Q: The target is a carbohydrate-binding protein from Actinomycetes, possibly a single domain of it: MSTEVTTDEGGGQNVTGIGDGDVLRFDDVDFGATPLTQMIVRVASGAQGGESGIISVRLDSPTGPVVGDLAVASTGGWQSWRTVPGNLRATTGVHTVYVTFASGQPRDFVNLNWVTFGR

The starting nanobody is: QVQLQESGGGLVQPGGSLRLSCAASGSDIYVIRMGWYRQTPGNQRELVATINALDKTKYADSLKGRFTISRENAENTVYLQMNSLKPEDTAIYYCKYFVQYAGGGFGEYWGQGTQVTVSS

Folding the sequences together gives this model.
Amino acid sequence: MSTEVTTDEGGGQNVTGIGDGDVLRFDDVDFGATPLTQMIVRVASGAQGGESGIISVRLDSPTGPVVGDLAVASTGGWQSWRTVPGNLRATTGVHTVYVTFASGQPRDFVNLNWVTFGR
Amino acid sequence: QVQLQESGGGLVQPGGSLRLSCAASGSDIYVIRMGWYRQTPGNQRELVATINALDKTKYADSLKGRFTISRENAENTVYLQMNSLKPEDTAIYYCKYFVQYAGGGFGEYWGQGTQVTVSS
Repeated sequence: MSTEVTTDEGGGQNVTGIGDGDVLRFDDVDFGATPLTQMIVRVASGAQGGESGIISVRLDSPTGPVVGDLAVASTGGWQSWRTVPGNLRATTGVHTVYVTFASGQPRDFVNLNWVTFGR
Repeated sequence: QVQLQESGGGLVQPGGSLRLSCAASGSDIYVIRMGWYRQTPGNQRELVATINALDKTKYADSLKGRFTISRENAENTVYLQMNSLKPEDTAIYYCKYFVQYAGGGFGEYWGQGTQVTVSS
């Protein structure tokens, strides 16, 4: 797991080298007073052979219940960015957000640029 | 701002054991993944083992069963217990940390390396 310069819009860096069992933490994420019900991720994947994985969101504990998830398959390249929405259990307030990654394969399967939440 | 201190290397006879350690100094970091890599002259660094914030471990296939990675939560320290050492384990061993800062952003850090020599 490392960071690299992203070719995605807005510039900056993305996280690369993400595989089964990896985790990211985002502190002090404010979902607001009106519940948010969508998770949105910006991902790229050059994984081959039909390899895919699950990105899950958990609140306040890296082993807590999944409040939203979505599947990621190849996007045609490790810098071929796509925006993927998924359902999120209605969430309000300020939380530590844990993003966890699972795959049935040992190889790295996804690059992540950002995650956000909406309605 | 994050500094890594490696220790535990040295000279050992075949069949012997060593325990490497690597401590990260720095405040307000969340350590996502720690690992050990090794390098012989003229070759690329190769993975030895990794452990993440959820204590999930990964090992190079050829080393599984002889080496054990572990960590100390309170001190941001990773260990590599190396047992049944062989001459082919002779290398410079590097620790690597991937961290998140409390204020946001990520950092990647490598130690300066510690020499392990297995020789009769």

Where does it sit?

A: It covers the target's N-terminus and neighbouring strands and loops, particularly D20 to R25. All structures and binding effects here come from computation rather than measurement. Numbering is sequential along each chain, without an antibody scheme.

Q: Taking that nanobody as the template, our running best, what do the CDR2 replacements N52->M and L54->I do?

A: Predicted binding is reduced. In the template, N52 hydrogen-bonds to the target's G21 backbone, and L54 rests against target V23 and P62. The mutant cannot be placed reliably, so its contacts offer no explanation.

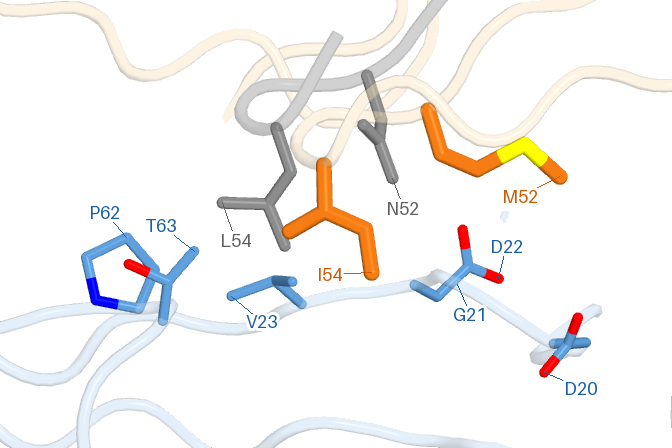
N52->M and L54->I near target G21, V23 and P62, with old side chains gray, new ones orange and target residues blue. The close-ups each come from a single predicted structure, whose polar contacts are dashed; the text counts only contacts that most of the models share.

Q: What about F98->L in CDR3?

A: It underperforms in silico. The binder's F98 ring lies against target M1, S2 and T3. Leucine may cover that stretch less well, though its placement is uncertain.

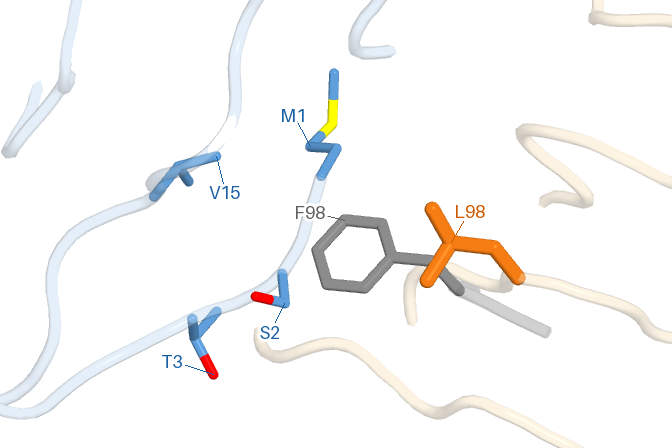
F98->L beside target M1, S2 and T3.

Q: And N52->T?

A: Predicted binding is greatly improved, and this becomes the template. Threonine keeps the hydrogen bond to target G21 and also packs against it. Binder Y30 and A53 gain contact with target V23, L54 shifts from target P62 to G21, and K58 loses its bond to target D20. The compact, branched side chain may seat CDR2 better.

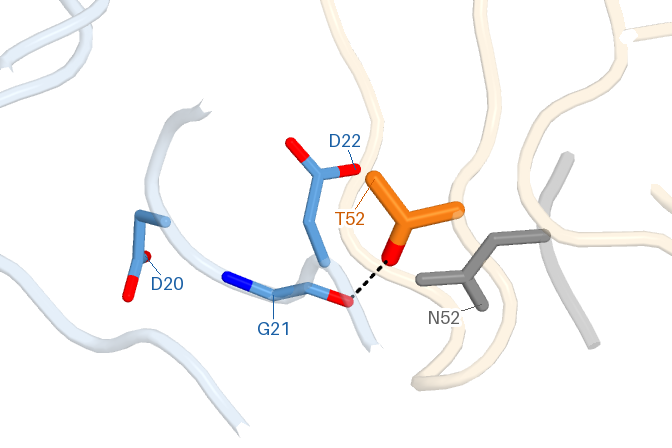
N52->T beside target D20, G21 and D22.

Q: How does Y30->H in CDR1 fare with F98->L?

A: Predicted affinity is much lower. Binder Y30 touches target V23, R25 and Y98, whereas histidine reaches only R25. Binder L98 keeps target M1 but loses S2 and T3. Both smaller side chains give up packing, so either could be responsible.

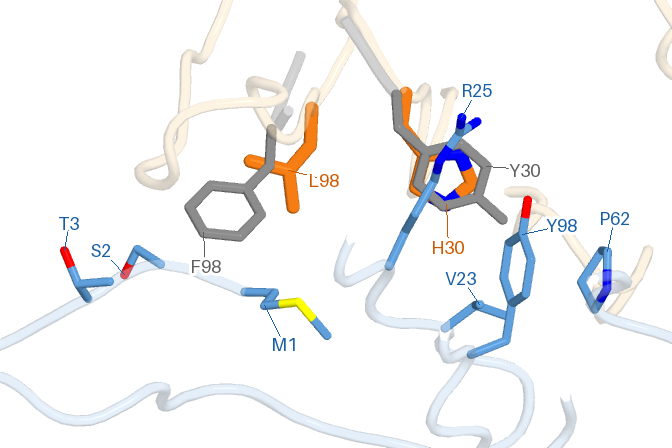
Y30->H and F98->L with target M1, S2, T3, V23, R25 and Y98.

Q: What happens with A53->K and Q100->I?

A: The mutant is predicted to bind far more weakly, with no dependable pose. A53 in CDR2 meets target V23, a nonpolar neighbour that may suit lysine poorly. Q100 in CDR3 hydrogen-bonds to the target's R25 backbone, which an isoleucine side chain cannot do. Their effects cannot be separated.

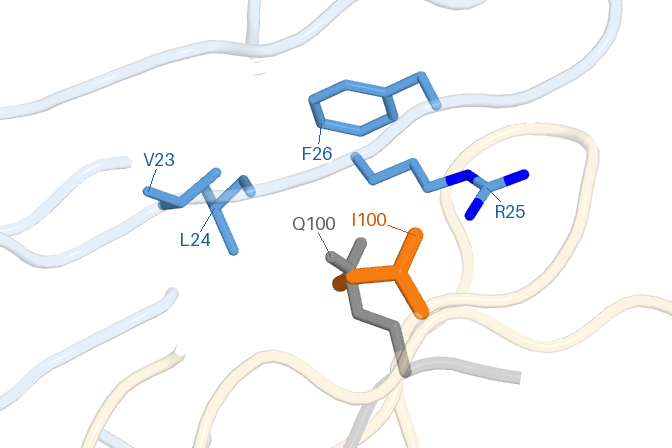
Q100->I beside target L24, R25 and F26.

Q: And T52->F?

A: It underperforms badly in silico. Threonine fits closely against target G21, where a large ring without a hydroxyl probably cannot substitute. The mutant's own contacts are unresolved.

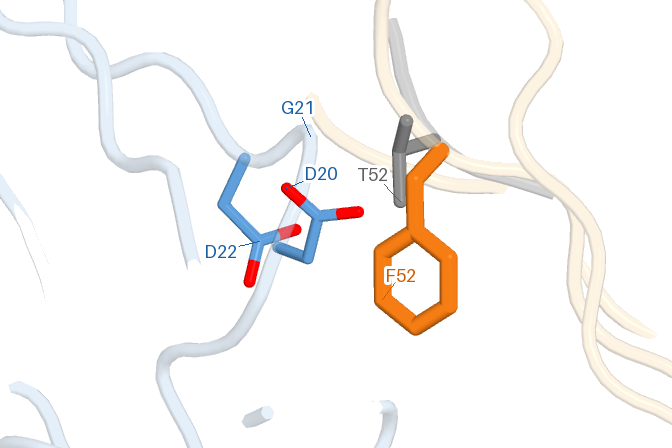
T52->F, overlaid on the template's pose, near target D20, G21 and D22.

Q: What about Y30->F with K58->Y?

A: Predicted affinity is higher, and both enter the template. F30 retains target V23 and R25. In CDR2, K58 only grazes target P106, while tyrosine packs there and hydrogen-bonds to the target's D20 backbone. That may outweigh binder R33 losing its bond to target G17, but neither replacement is isolated.

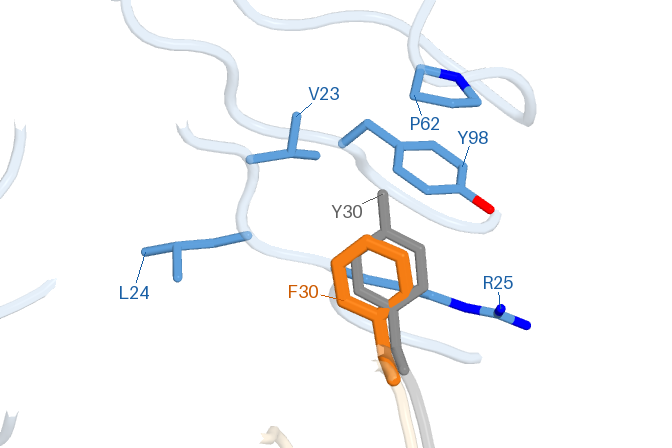
Y30->F near target V23, R25 and Y98.

Q: What does I32->L do in CDR1?

A: It outperforms the template in silico and is carried forward. Both isomers touch target M1 and L24, but binder L54 gains a backbone-to-backbone hydrogen bond with target G21. Leucine's different branching may let the neighbouring loop settle closer.

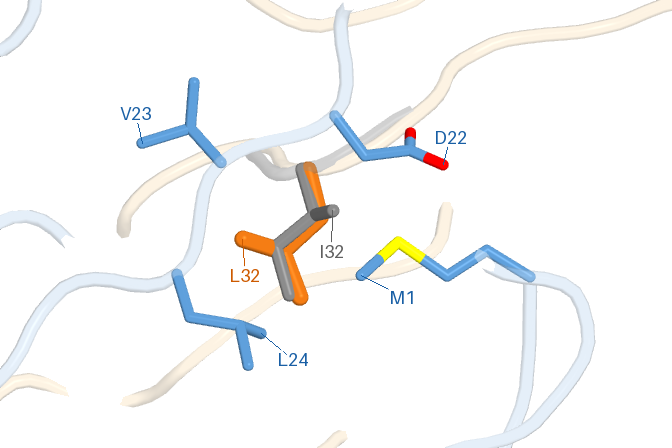
I32->L beside target M1 and L24.

Q: And A102->K in CDR3?

A: Predicted binding is essentially unchanged, so the template keeps alanine. Either residue only brushes target D27. Placing opposite charges near each other does not guarantee a salt bridge.

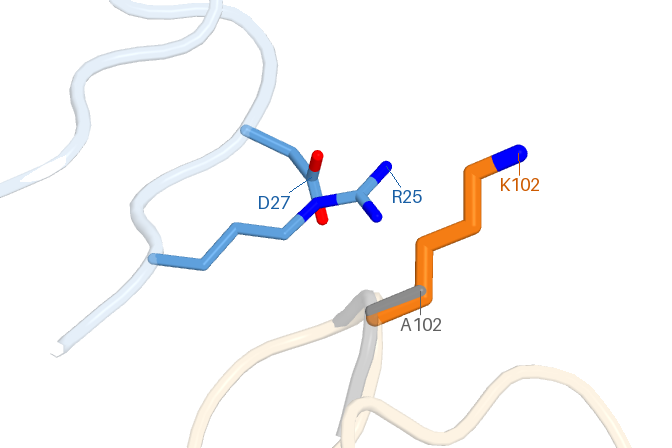
A102->K near target R25 and D27.

Q: How does L54->I do alone?

A: It is predicted to bind more weakly. Isoleucine still contacts target G21 and V23, but the backbone bond to G21 disappears. Branching next to the main chain may disturb that bond's geometry.

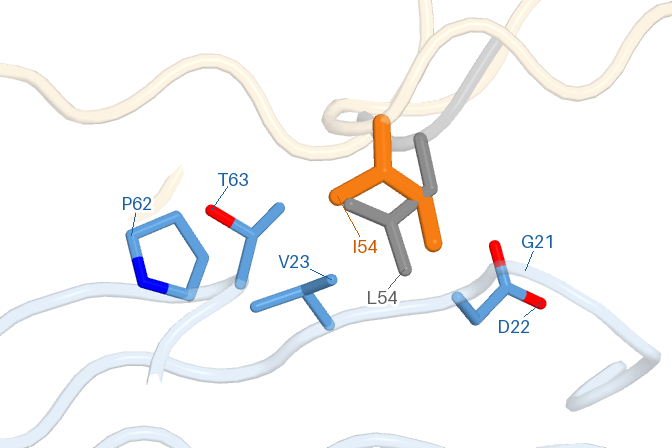
L54->I beside target G21 and V23.

Q: What about F98->I?

A: Predicted binding is sharply reduced. Phenylalanine covers target M1 and S2, while isoleucine makes no lasting target contact, and binder T52 loses target D22. Hydrophobicity apparently cannot replace the ring's reach.

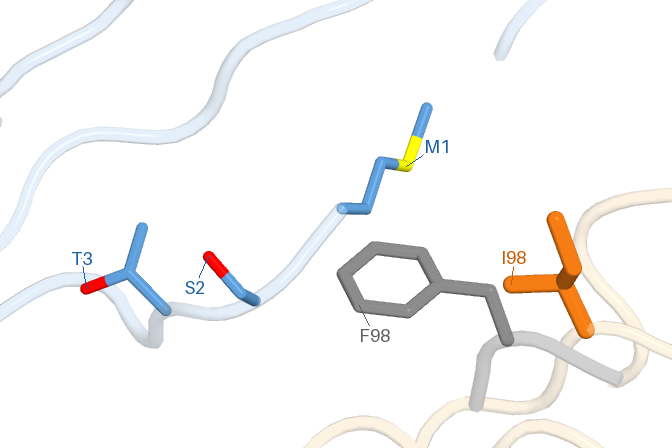
F98->I near target M1, S2 and T3.

Q: And T52->N together with Y58->F?

A: Predicted affinity is lower. N52 hydrogen-bonds to target D20 and D22 as well as G21. F58, lacking the hydroxyl, loses its bond to target D20 and leans on target P106. Either replacement could be responsible, but extra hydrogen bonds evidently do not ensure a gain.

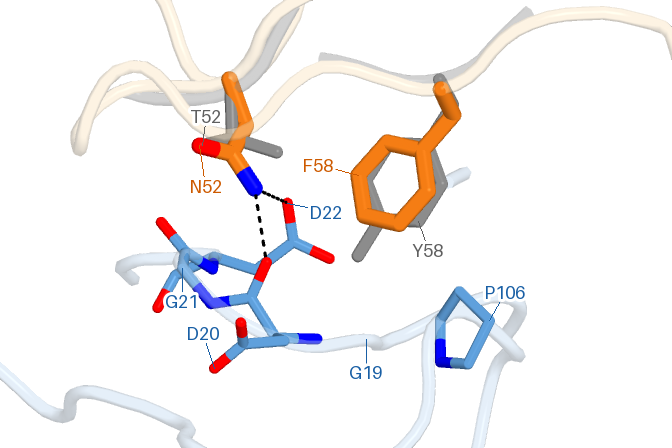
T52->N and Y58->F with target D20, G21, D22 and P106.

Q: What comes of F30->I with F106->Y?

A: The pair underperforms in silico. In this template F30 spans target V23, R25 and Y98, and isoleucine keeps only R25. Y106 in CDR3 preserves the contacts with target T3, V15 and L24, though its hydroxyl might be unwelcome on that largely nonpolar patch.

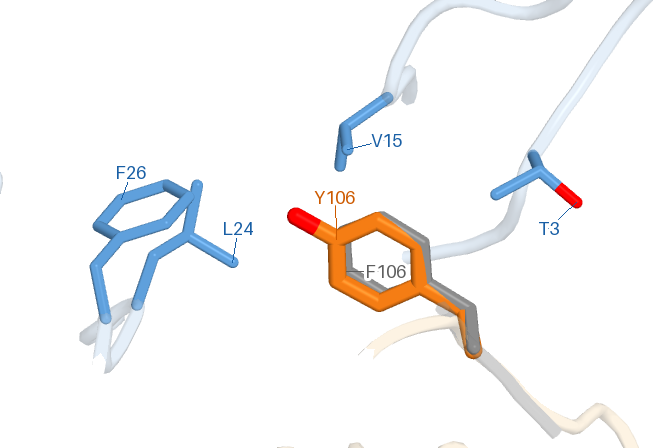
F106->Y beside target T3, V15 and L24.

Q: And F30->L by itself?

A: Predicted binding is reduced. Leucine also holds only target R25, and binder L32 loses target L24. Binder R33 gains a salt bridge to target D108, as in the previous mutant, but this apparently cannot offset the lost packing.

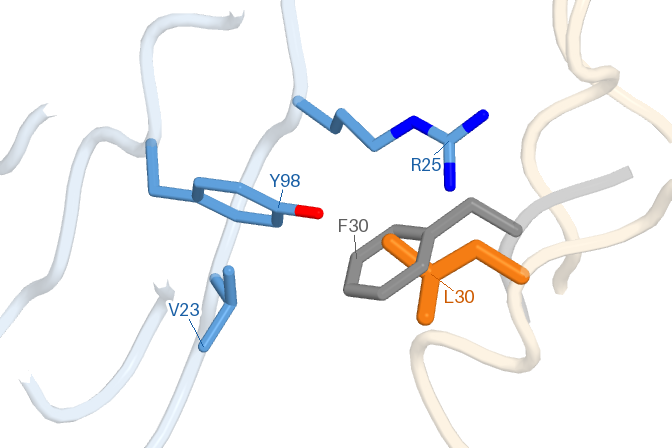
F30->L near target V23, R25 and Y98.

Q: What does F106->W do?

A: The mutant is predicted to bind more weakly. Tryptophan meets target T3, V15 and L24 just as phenylalanine does, so the contacts do not explain the drop.

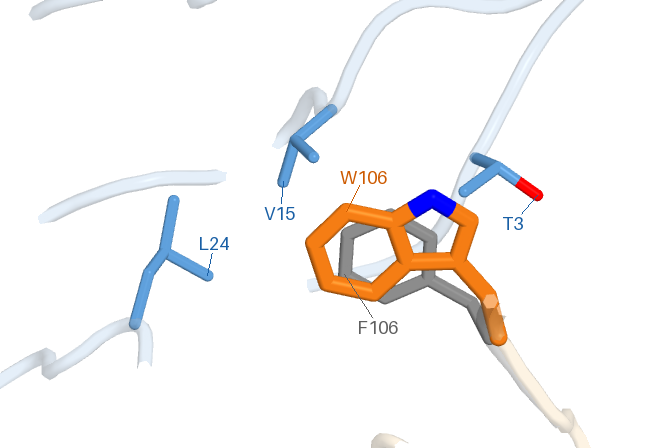
F106->W beside target T3, V15 and L24.

Q: How about L54->F with F106->L?

A: Predicted affinity is far lower, and no trustworthy pose emerges. A ring at binder position 54 might crowd target G21 and V23, while L106 might underfill the patch around target V15. Both explanations are tentative.

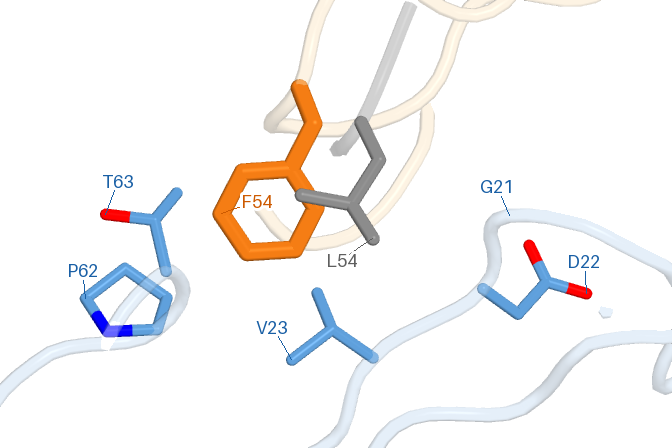
L54->F near target G21, V23 and P62.

Q: And E108->D in CDR3?

A: Predicted binding is about the same, and the template stays. Glutamate now only skims target S2, and the shorter aspartate has no persistent contact, so there seems little to lose.

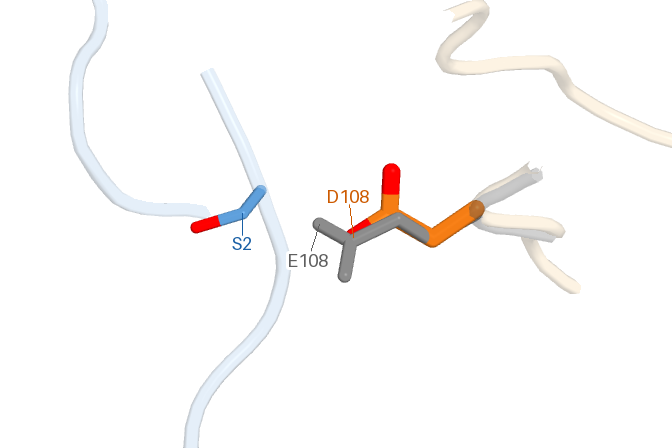
E108->D near target S2.

Q: What does F98->L do on the current template?

A: It underperforms by a wide margin in silico. Leucine keeps target M1 but loses S2. Binder T52 also loses target D22, and L54 its backbone bond to target G21, suggesting that the ring helps position the wider interface.

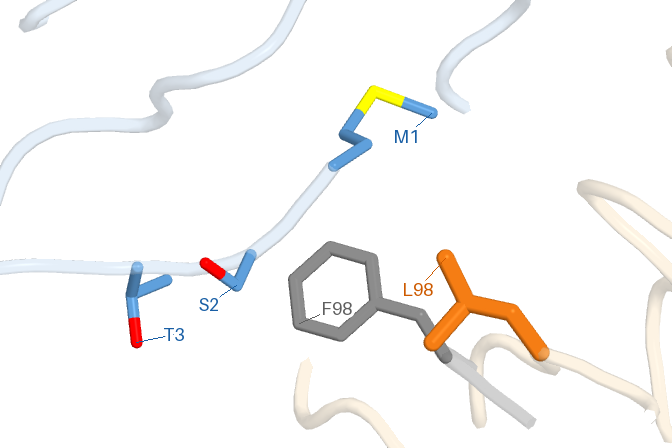
F98->L beside target M1, S2 and T3.

Q: And Y58->L?

A: Predicted binding is reduced. Leucine forfeits tyrosine's hydrogen bond to target D20 and scarcely reaches target P106. Binder L54 also loses its bond to target G21, so tyrosine may help anchor CDR2.

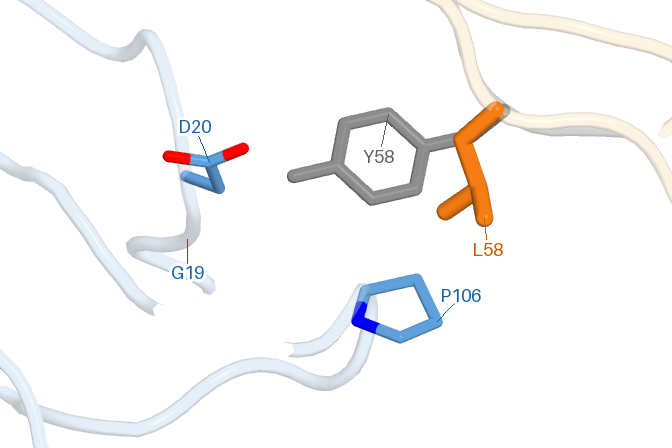
Y58->L near target G19, D20 and P106.

Q: Which design is best overall?

A: The template carrying Y30->F, I32->L, N52->T and K58->Y has a confidently modelled interface and is predicted to bind far more tightly than the start. Its sequence is: QVQLQESGGGLVQPGGSLRLSCAASGSDIFVLRMGWYRQTPGNQRELVATITALDKTYYADSLKGRFTISRENAENTVYLQMNSLKPEDTAIYYCKYFVQYAGGGFGEYWGQGTQVTVSS

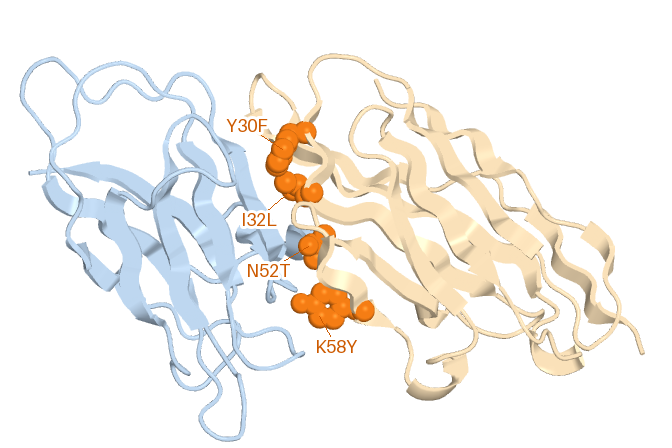
The whole complex, with the target pale blue, the binder pale orange and side chains differing from the start as orange spheres.

Q: What does this target want from a binder?

A: The predictions favor phenylalanine at three binder positions: 30 against target V23, R25 and Y98; 98 against target M1 and S2; and 106 against target T3, V15 and L24. Leucine suits position 32, beside target M1 and L24.

In CDR2 they favor residues that engage the target's backbone: compact T52 and leucine at 54 for target G21, and Y58 with its hydroxyl for target D20. Binder R33 and K56 form salt bridges with target D22 and D20, and Q100 bonds to the target's R25 backbone, although their individual contributions are untested. The replacements at peripheral positions 102 and 108 make little difference.

The predictions argue against trading the rings at 30, 58 or 98 for aliphatic side chains, and against phenylalanine at 52, isoleucine at 54 or tryptophan at 106.